The target is a bacterial protein containing a blue (type 1) copper domain.

Target sequence: MASLTSIRGREVETKGSIPVKADKNEIAIADFSFSPKMFTVSPGATVTWINDDKVPHVISSADNQFQKSTLLQPEQSFSNTFAPGGTYSYFCSIHPRMTGKIIVK

Starting binder sequence: SMVEMVLSIIQDNITLVDYYIKKPDDEDDRREFERFRRELVRFYEEAKRNGVSRDFLERLARFLDRKLDRLLEYVEEAARR

Folding the sequences together gives this model.
Amino acid sequence: MASLTSIRGREVETKGSIPVKADKNEIAIADFSFSPKMFTVSPGATVTWINDDKVPHVISSADNQFQKSTLLQPEQSFSNTFAPGGTYSYFCSIHPRMTGKIIVK
Amino acid sequence: SMVEMVLSIIQDNITLVDYYIKKPDDEDDRREFERFRRELVRFYEEAKRNGVSRDFLERLARFLDRKLDRLLEYVEEAARR
Repeated sequence: MASLTSIRGREVETKGSIPVKADKNEIAIADFSFSPKMFTVSPGATVTWINDDKVPHVISSADNQFQKSTLLQPEQSFSNTFAPGGTYSYFCSIHPRMTGKIIVK
Repeated sequence: SMVEMVLSIIQDNITLVDYYIKKPDDEDDRREFERFRRELVRFYEEAKRNGVSRDFLERLARFLDRKLDRLLEYVEEAARR
């Protein structure tokens, strides 16, 4: 009869298999789009863009309201923390028709 | 301003080309990417000197679509090697 303690002991010994959780405020870059296109967060929240496309993208602030990203290769991510309330429009400068907004309120 | 935003778009496209221009072993590919870069510089200088008109923006958009599609096809092909 296998003990539940024995099973749990083996599972605990593999602690390194648990991934680090990303911030729940995530925007996916996929299919040449930002998902979601409009994203609302509280002041001080950190938003992370993750490039799930197979081509590079850039996160550029429309009015220089936040620092733009470097060239974001597939699977790379970029984060920015938004403190002042307001609407932050952004786009991909490689694909300028790709647009999005962060609403901080 | 609109001019500053357009210059930033063009500069980011130059940065993209510069990142990939040193990848090709094929001289024809390298020459094509170098020509793409020179055209971006011309757009940049035209926007600085003359500002941006609707005609300028339409020409830039068509250029970016065509040349970027070629670059991205190269990048995707190279990744399969």

The site is built mostly from loops. It mixes nonpolar target residues, such as Val55, Pro56, Leu71 and Ile94, with polar ones, such as Lys68, Gln73, Ser93 and His95, while a strand contributes Phe91. An 81-residue minibinder meets this surface with helices 1 and 3. All structures and binding effects described here come from computation, not measurement. Each step makes substitutions in the incumbent, the best design so far, and they carry forward only if the variant replaces it.

## Step 1: Ile9→Ser + Asp12→Asn

Both positions lie on binder helix 1. Ile9 rests against target Phe91, Ser93 and Pro96, while Asp12 forms a salt bridge with target Lys68 and a hydrogen bond to Ser93. The variant ranks far worse than the starting design and is dropped. No reliable binding arrangement emerges. Losing nonpolar bulk at position 9 may matter, but its effect cannot be separated from that of the change at 12.

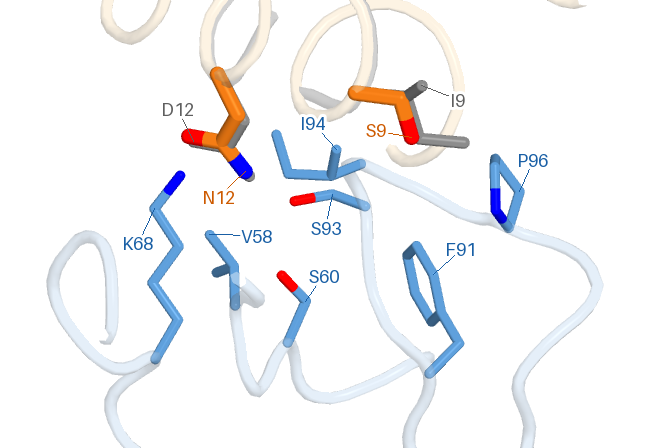
Ile9→Ser + Asp12→Asn overlaid on the earlier pose, with old side chains gray, new ones orange, and target residues, including Lys68, Phe91 and Ser93, blue. Only one of the repeated predictions is pictured each time, with dashes for its possible hydrogen bonds; some don't hold up in repeat predictions, and the text doesn't count them.

## Step 2: Ile9→Leu + Leu16→Pro + Leu68→Arg

Binder Ile9 covers the target's Phe91 patch, and Leu16, further along helix 1, meets target Pro56, Leu71 and Ile94. On helix 3, Leu68 touches target His95. This combination scores below the starting design, which stays. Its placement is uncertain. Proline lacks the backbone NH needed for helical hydrogen bonding, making it a plausible, though unproven, culprit.

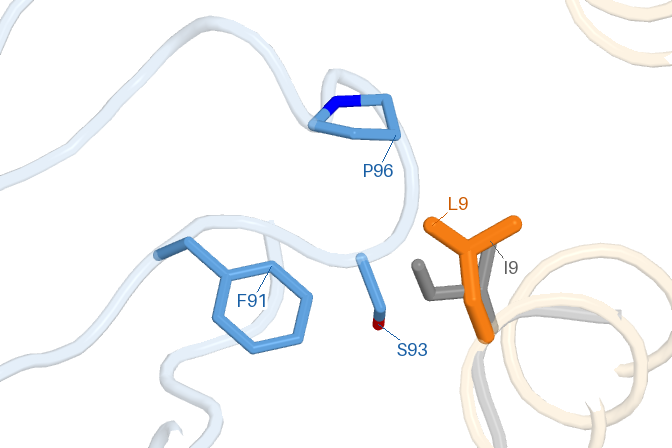
Ile9→Leu overlaid on the earlier pose, beside target Phe91, Ser93 and Pro96.

## Step 3: Asp12→Ser + Thr15→Asp + Leu72→Tyr

On helix 1, Asp12 engages target Lys68 and Ser93, and Thr15 has no lasting partner. On helix 3, Leu72 leans on target Val55. The variant is predicted to bind much more tightly and becomes the incumbent.

The binder settles into a shifted position. Its Tyr72 contacts target Phe32, Val55 and His95 and hydrogen-bonds to the histidine. Binder Ser12 hydrogen-bonds to target Lys68 and Ser93, binder Ser8 also reaches that lysine, and the new Asp15 grazes target Leu71. Broader packing and a polar anchor on helix 3 may explain the gain, though no substitution is tested alone.

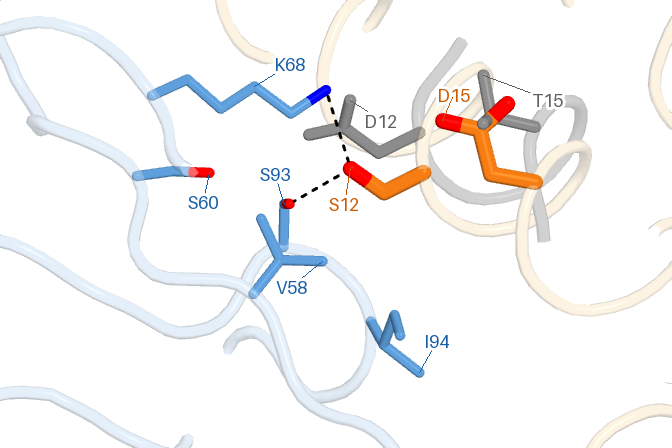
Asp12→Ser + Thr15→Asp, with target Lys68, Ser93 and Ile94.

## Step 4: Gln11→Thr + Tyr19→Leu + Tyr72→Asp

On helix 1, Gln11 makes no stable contact, whereas Tyr19 spans target Pro56, Leu71 and Gln73. Binder Tyr72 covers target Phe32, Val55 and His95. The variant ranks about level, so the incumbent stays.

The new Thr11 and Leu19 only brush the target. Binder Asp72 keeps the contact with target Phe32 and the hydrogen bond to His95, while binder Val75 and Glu76 take over target Val55. These retained and replacement contacts may offset the loss of two rings.

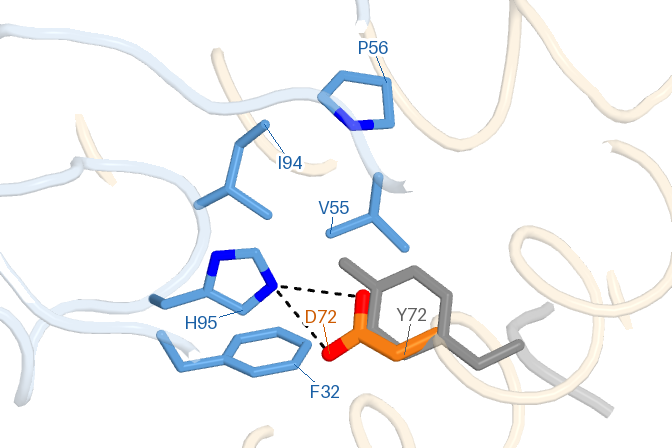
Tyr72→Asp near target Phe32, Val55 and His95.

## Step 5: Tyr19→Thr + Tyr72→Val

The same two binder tyrosines, one beside target Pro56 and the other bonded to target His95, become short, β-branched residues. The calculation strongly disfavors the pair, and it is discarded. No dependable complex is found. Valine's side chain cannot hydrogen-bond, and both replacements have limited reach, so either could contribute.

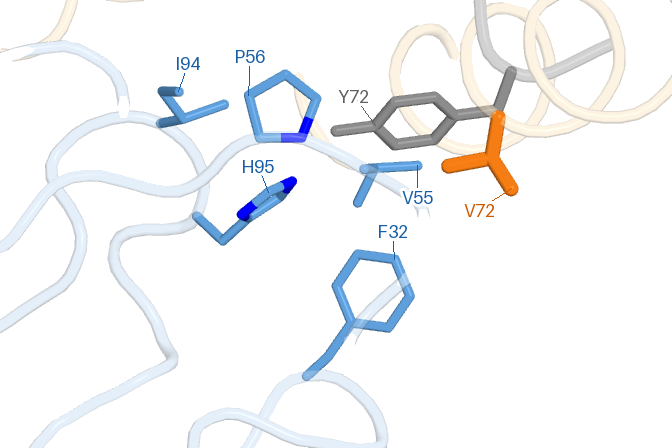
Tyr72→Val near target Phe32, Val55 and His95.

## Step 6: Leu16→Val

Leu16 on helix 1 lies against target Pro56 and Ile94. With valine here, the design scores far below the incumbent, so leucine stays. The variant cannot be placed with confidence. Valine is also nonpolar, but it is shorter and less suited to helices, suggesting that hydrophobicity alone is insufficient here.

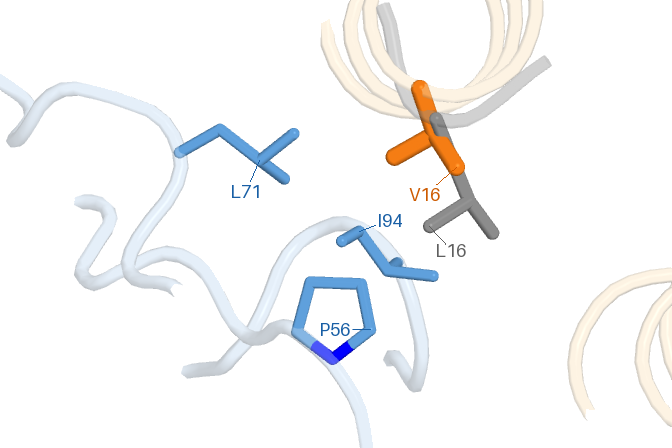
Leu16→Val among target Pro56, Leu71 and Ile94.

## Step 7: Ser12→Asp + Tyr72→Leu

Two binder positions return to their starting residues: Ser12, which bonds to target Lys68 and Ser93, and Tyr72, which bonds to target His95. The result ranks far worse and is not kept.

In a shifted pose, binder Asp12 regains its salt bridge to target Lys68, while binder Ser8 loses its hydrogen bond there. The restored Leu72 touches target Phe32 and Val55 but misses His95. Losing that anchor is a likely cost, although the two reversions are not separated.

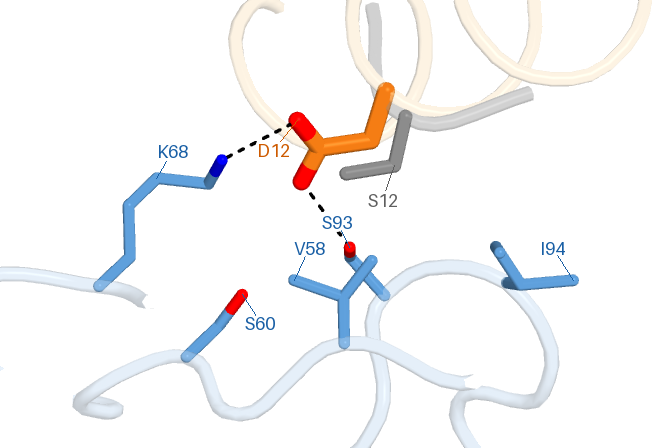
Ser12→Asp beside target Val58, Lys68 and Ser93.

## Step 8: Ser8→Glu + Ser12→Asp + Tyr72→Leu

The same reversions are joined by a substitution at Ser8, which shares target Lys68 with Ser12 one turn along helix 1. Binding is predicted to be much weaker, and the incumbent stands. There is no trustworthy pose to inspect. Neighboring carboxylates could repel each other, but the reversions already fare poorly without glutamate.

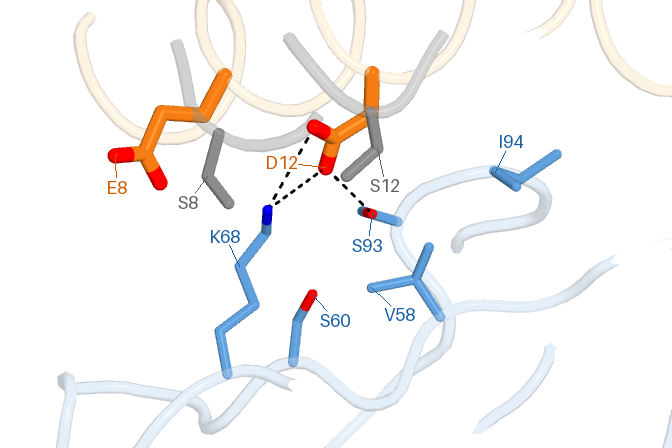
Ser8→Glu + Ser12→Asp near target Ser60, Lys68 and Ser93.

## Step 9: Glu4→Ile + Ile9→Phe + Leu68→Ile

Early in helix 1, Glu4 skims target Asn64, and Ile9 contacts target Phe91, Ser93 and Pro96. On helix 3, Leu68 lightly meets target Ile94 and His95. The calculation shows no clear preference, leaving the incumbent in place.

The binder moves, with Ile4 against target Asp63 and Asn64, Phe9 against only target Pro96, and Ile68 out of contact. New hydrogen bonds at the binder's N-terminus may balance those lost to target Lys68.

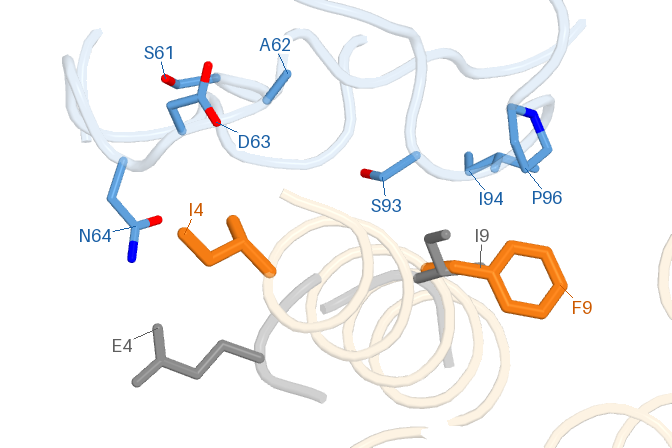
Glu4→Ile + Ile9→Phe with target Asp63, Asn64 and Pro96.

## Step 10: Asn13→His + Lys22→Asn

Asn13 on helix 1 makes only glancing contact with target Ser93 and Ile94, and Lys22, in a binder loop, has no regular partner. This variant ranks better and takes over as incumbent.

Binder His13 rests on target Ile94 and hydrogen-bonds to its backbone, and binder Tyr20 regains a contact with target Pro56. Since the new Asn22 stays off the interface, the histidine is the likelier contributor, though the pairing leaves this unproven.

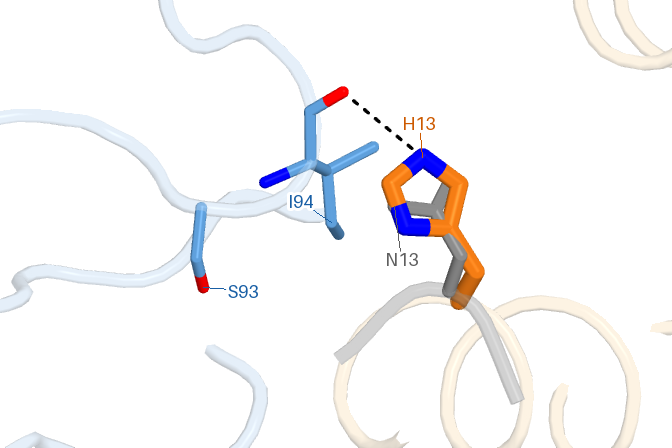
Asn13→His beside target Ser93 and Ile94.

## Step 11: Tyr20→Arg + Leu68→Phe

Tyr20 on helix 1 sits against target Pro56, and Leu68 on helix 3 against target Ile94. The variant scores far below the incumbent and is set aside. Neither new side chain holds a contact, and as the binder shifts, its Tyr19 also leaves target Pro56. Aromatic rings stack well against proline, so uncovering it may account for the decline.

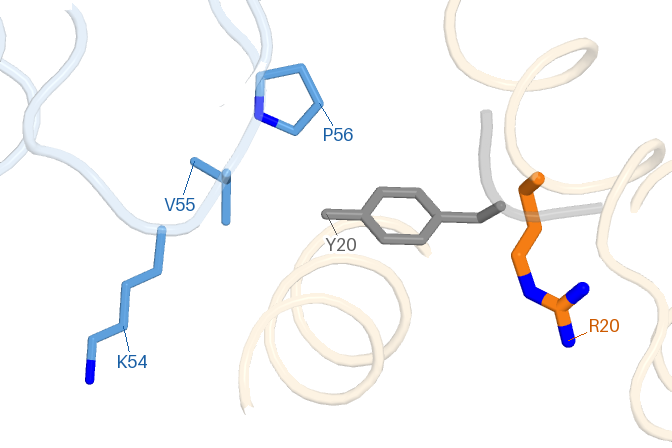
Tyr20→Arg near target Lys54, Val55 and Pro56.

## Step 12: Leu16→Val

Binder Leu16, still touching target Pro56 and Ile94, is now shortened with His13 present. The substitution is strongly disfavored by the calculation and is not retained. In the shifted complex, the valine contacts target Leu71 and Ile94 but not Pro56, which also loses binder Tyr19. Leucine's extra reach appears to keep that proline covered.

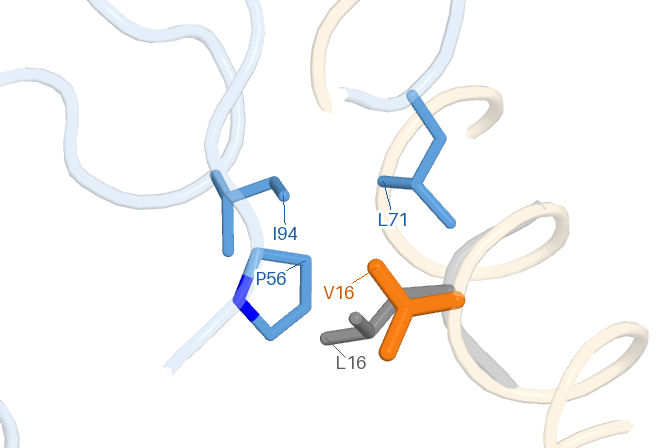
Leu16→Val with the old binder overlaid on the new pose, beside target Pro56, Leu71 and Ile94.

## Step 13: Ser12→Gln + Leu16→Val + Tyr72→Arg

Three binder contacts are altered together: Ser12 with target Lys68 and Ser93, Leu16 with target Pro56 and Ile94, and Tyr72 with the target's His95 patch. The design ranks far worse and is dropped. It yields no convincing bound arrangement. Valine at 16 is costly alone, so little can be inferred about the other two.

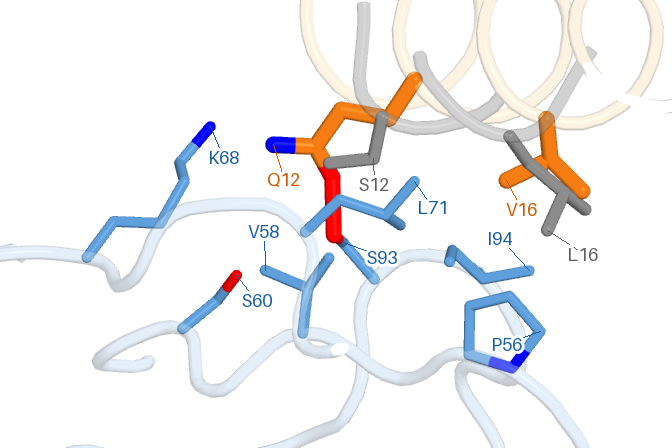
Ser12→Gln + Leu16→Val with target Pro56, Lys68, Ser93 and Ile94.

## Step 14: Tyr19→Arg

Tyr19 on helix 1 lies across target Pro56, Leu71 and Gln73. The arginine variant is predicted to bind much more weakly, so tyrosine remains. Although the new contacts are unresolved, a flexible, charged side chain probably suits this largely nonpolar patch poorly. The tolerance of leucine within step 4's combination fits that reading.

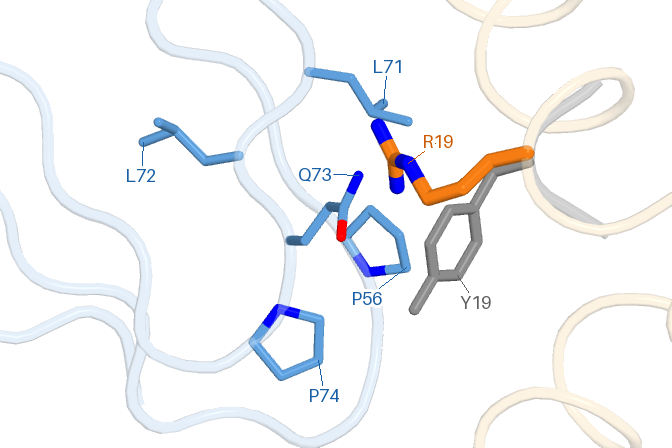
Tyr19→Arg overlaid on the earlier pose, near target Pro56, Leu71 and Gln73.

## Step 15: Lys67→Met

Lys67 on helix 3 has no persistent contact with the target. The methionine variant scores above the incumbent and replaces it. Methionine does not engage the target either, and neighboring binder Leu68 loses its contact with target Ile94. The contacts do not explain this gain.

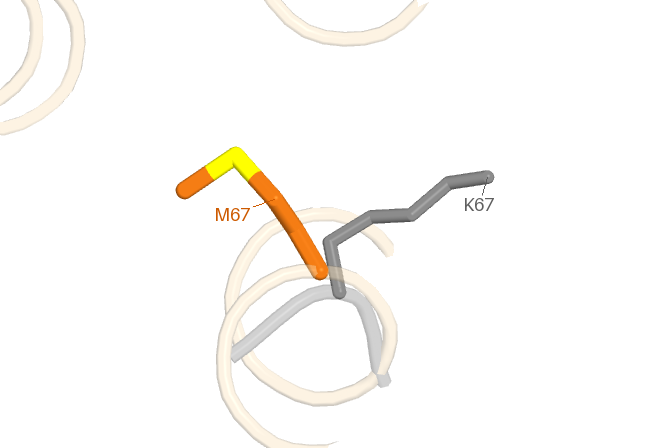
Lys67→Met, with no target residue close enough to be drawn.

## Step 16: Gln11→Arg + Tyr20→Lys

On helix 1, Gln11 just reaches target Lys68, and Tyr20 rests on target Pro56. The calculation strongly disfavors this pair, and the incumbent holds. No well-defined complex results. Added positive charge near the target lysine, loss of the ring against the proline, or both could be responsible.

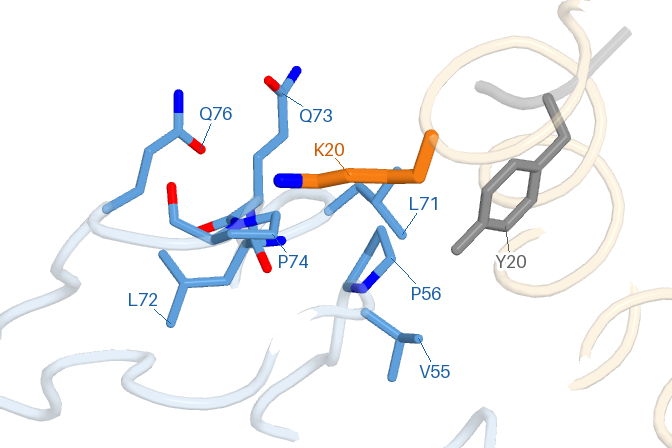
Tyr20→Lys overlaid on the earlier pose, near target Val55, Pro56 and Gln73.

## Step 17: Leu16→Val

Binder Leu16, bridging target Pro56 and Ile94, is replaced in the design carrying Met67. The variant ranks far worse, and leucine is kept. Valine again trades target Pro56 for Leu71, while binder Tyr19 loses both. The recurring pattern suggests that position 16 also helps seat the tyrosine one turn away.

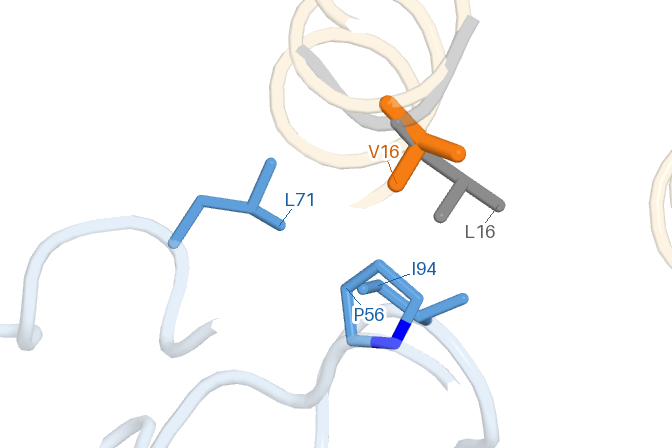
Leu16→Val beside target Pro56, Leu71 and Ile94.

## Step 18: Ser12→Asp + Phe63→Tyr

Binder Ser12 hydrogen-bonds to target Lys68 and Ser93, while Phe63 on helix 3 lies outside the interface. The ranking is essentially unchanged, and the incumbent stays.

Binder Asp12 forms a salt bridge with target Lys68, bonds to Ser93 and touches Val58, while the new Tyr63 remains unengaged. Binder Ser8 and His13 lose their hydrogen bonds, perhaps cancelling any benefit. Aspartate's tolerance here points to Tyr72→Leu as the likelier liability in step 7.

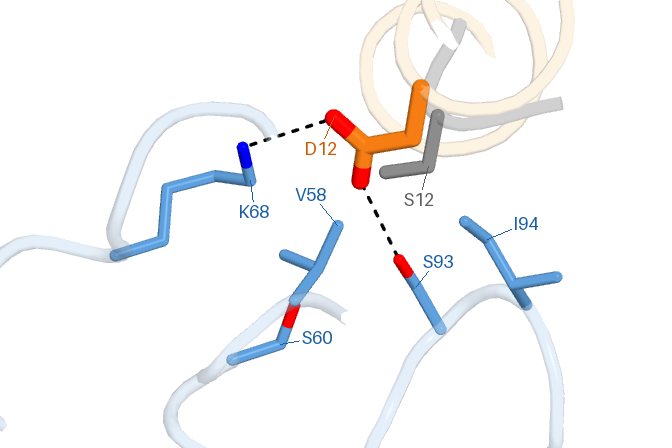
Ser12→Asp with target Val58, Lys68 and Ser93.

## What the predictions favor

The best design is the one from step 15, which ranks far better than the start. It carries Asp12→Ser + Asn13→His + Thr15→Asp + Lys22→Asn + Lys67→Met + Leu72→Tyr, and its interface is modelled with confidence.

Final binder sequence: SMVEMVLSIIQSHIDLVDYYINKPDDEDDRREFERFRRELVRFYEEAKRNGVSRDFLERLARFLDRMLDRLYEYVEEAARR

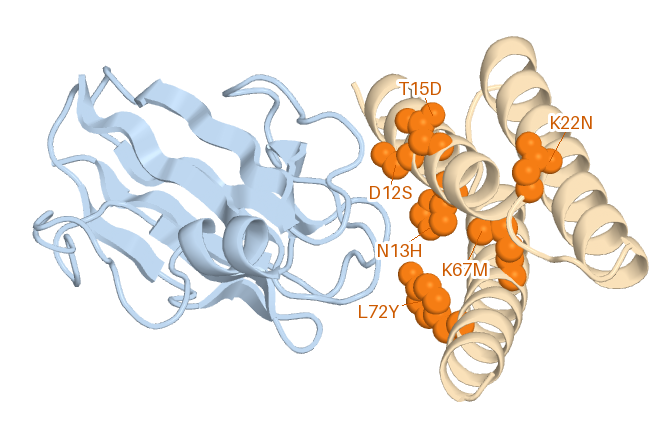
The whole final complex, with the target pale blue, the binder pale orange, and side chains that differ from the start shown as orange spheres.

The predictions favor a nonpolar cluster around target Pro56, supplied by binder Leu16, Tyr19 and Tyr20. Single substitutions support leucine over valine at 16 and tyrosine over arginine at 19. The case for tyrosine at 20 rests on paired changes.

Earlier on helix 1, they favor a bulky nonpolar residue at 9 and hydrogen-bonding side chains nearby: serines at 8 and 12 for target Lys68, and histidine at 13 for the backbone of target Ile94. A salt bridge from position 12 appears optional. On helix 3, position 72 seems to need a hydrogen-bond partner for target His95, which tyrosine provides while also covering target Phe32 and Val55. Methionine is favored at binder position 67 for reasons the interface does not reveal.

The calculations argue against shortening binder Leu16 or placing a positive charge at 19. Less directly, they also discourage proline at 16, positive charge at 20, and a purely aliphatic side chain at 72.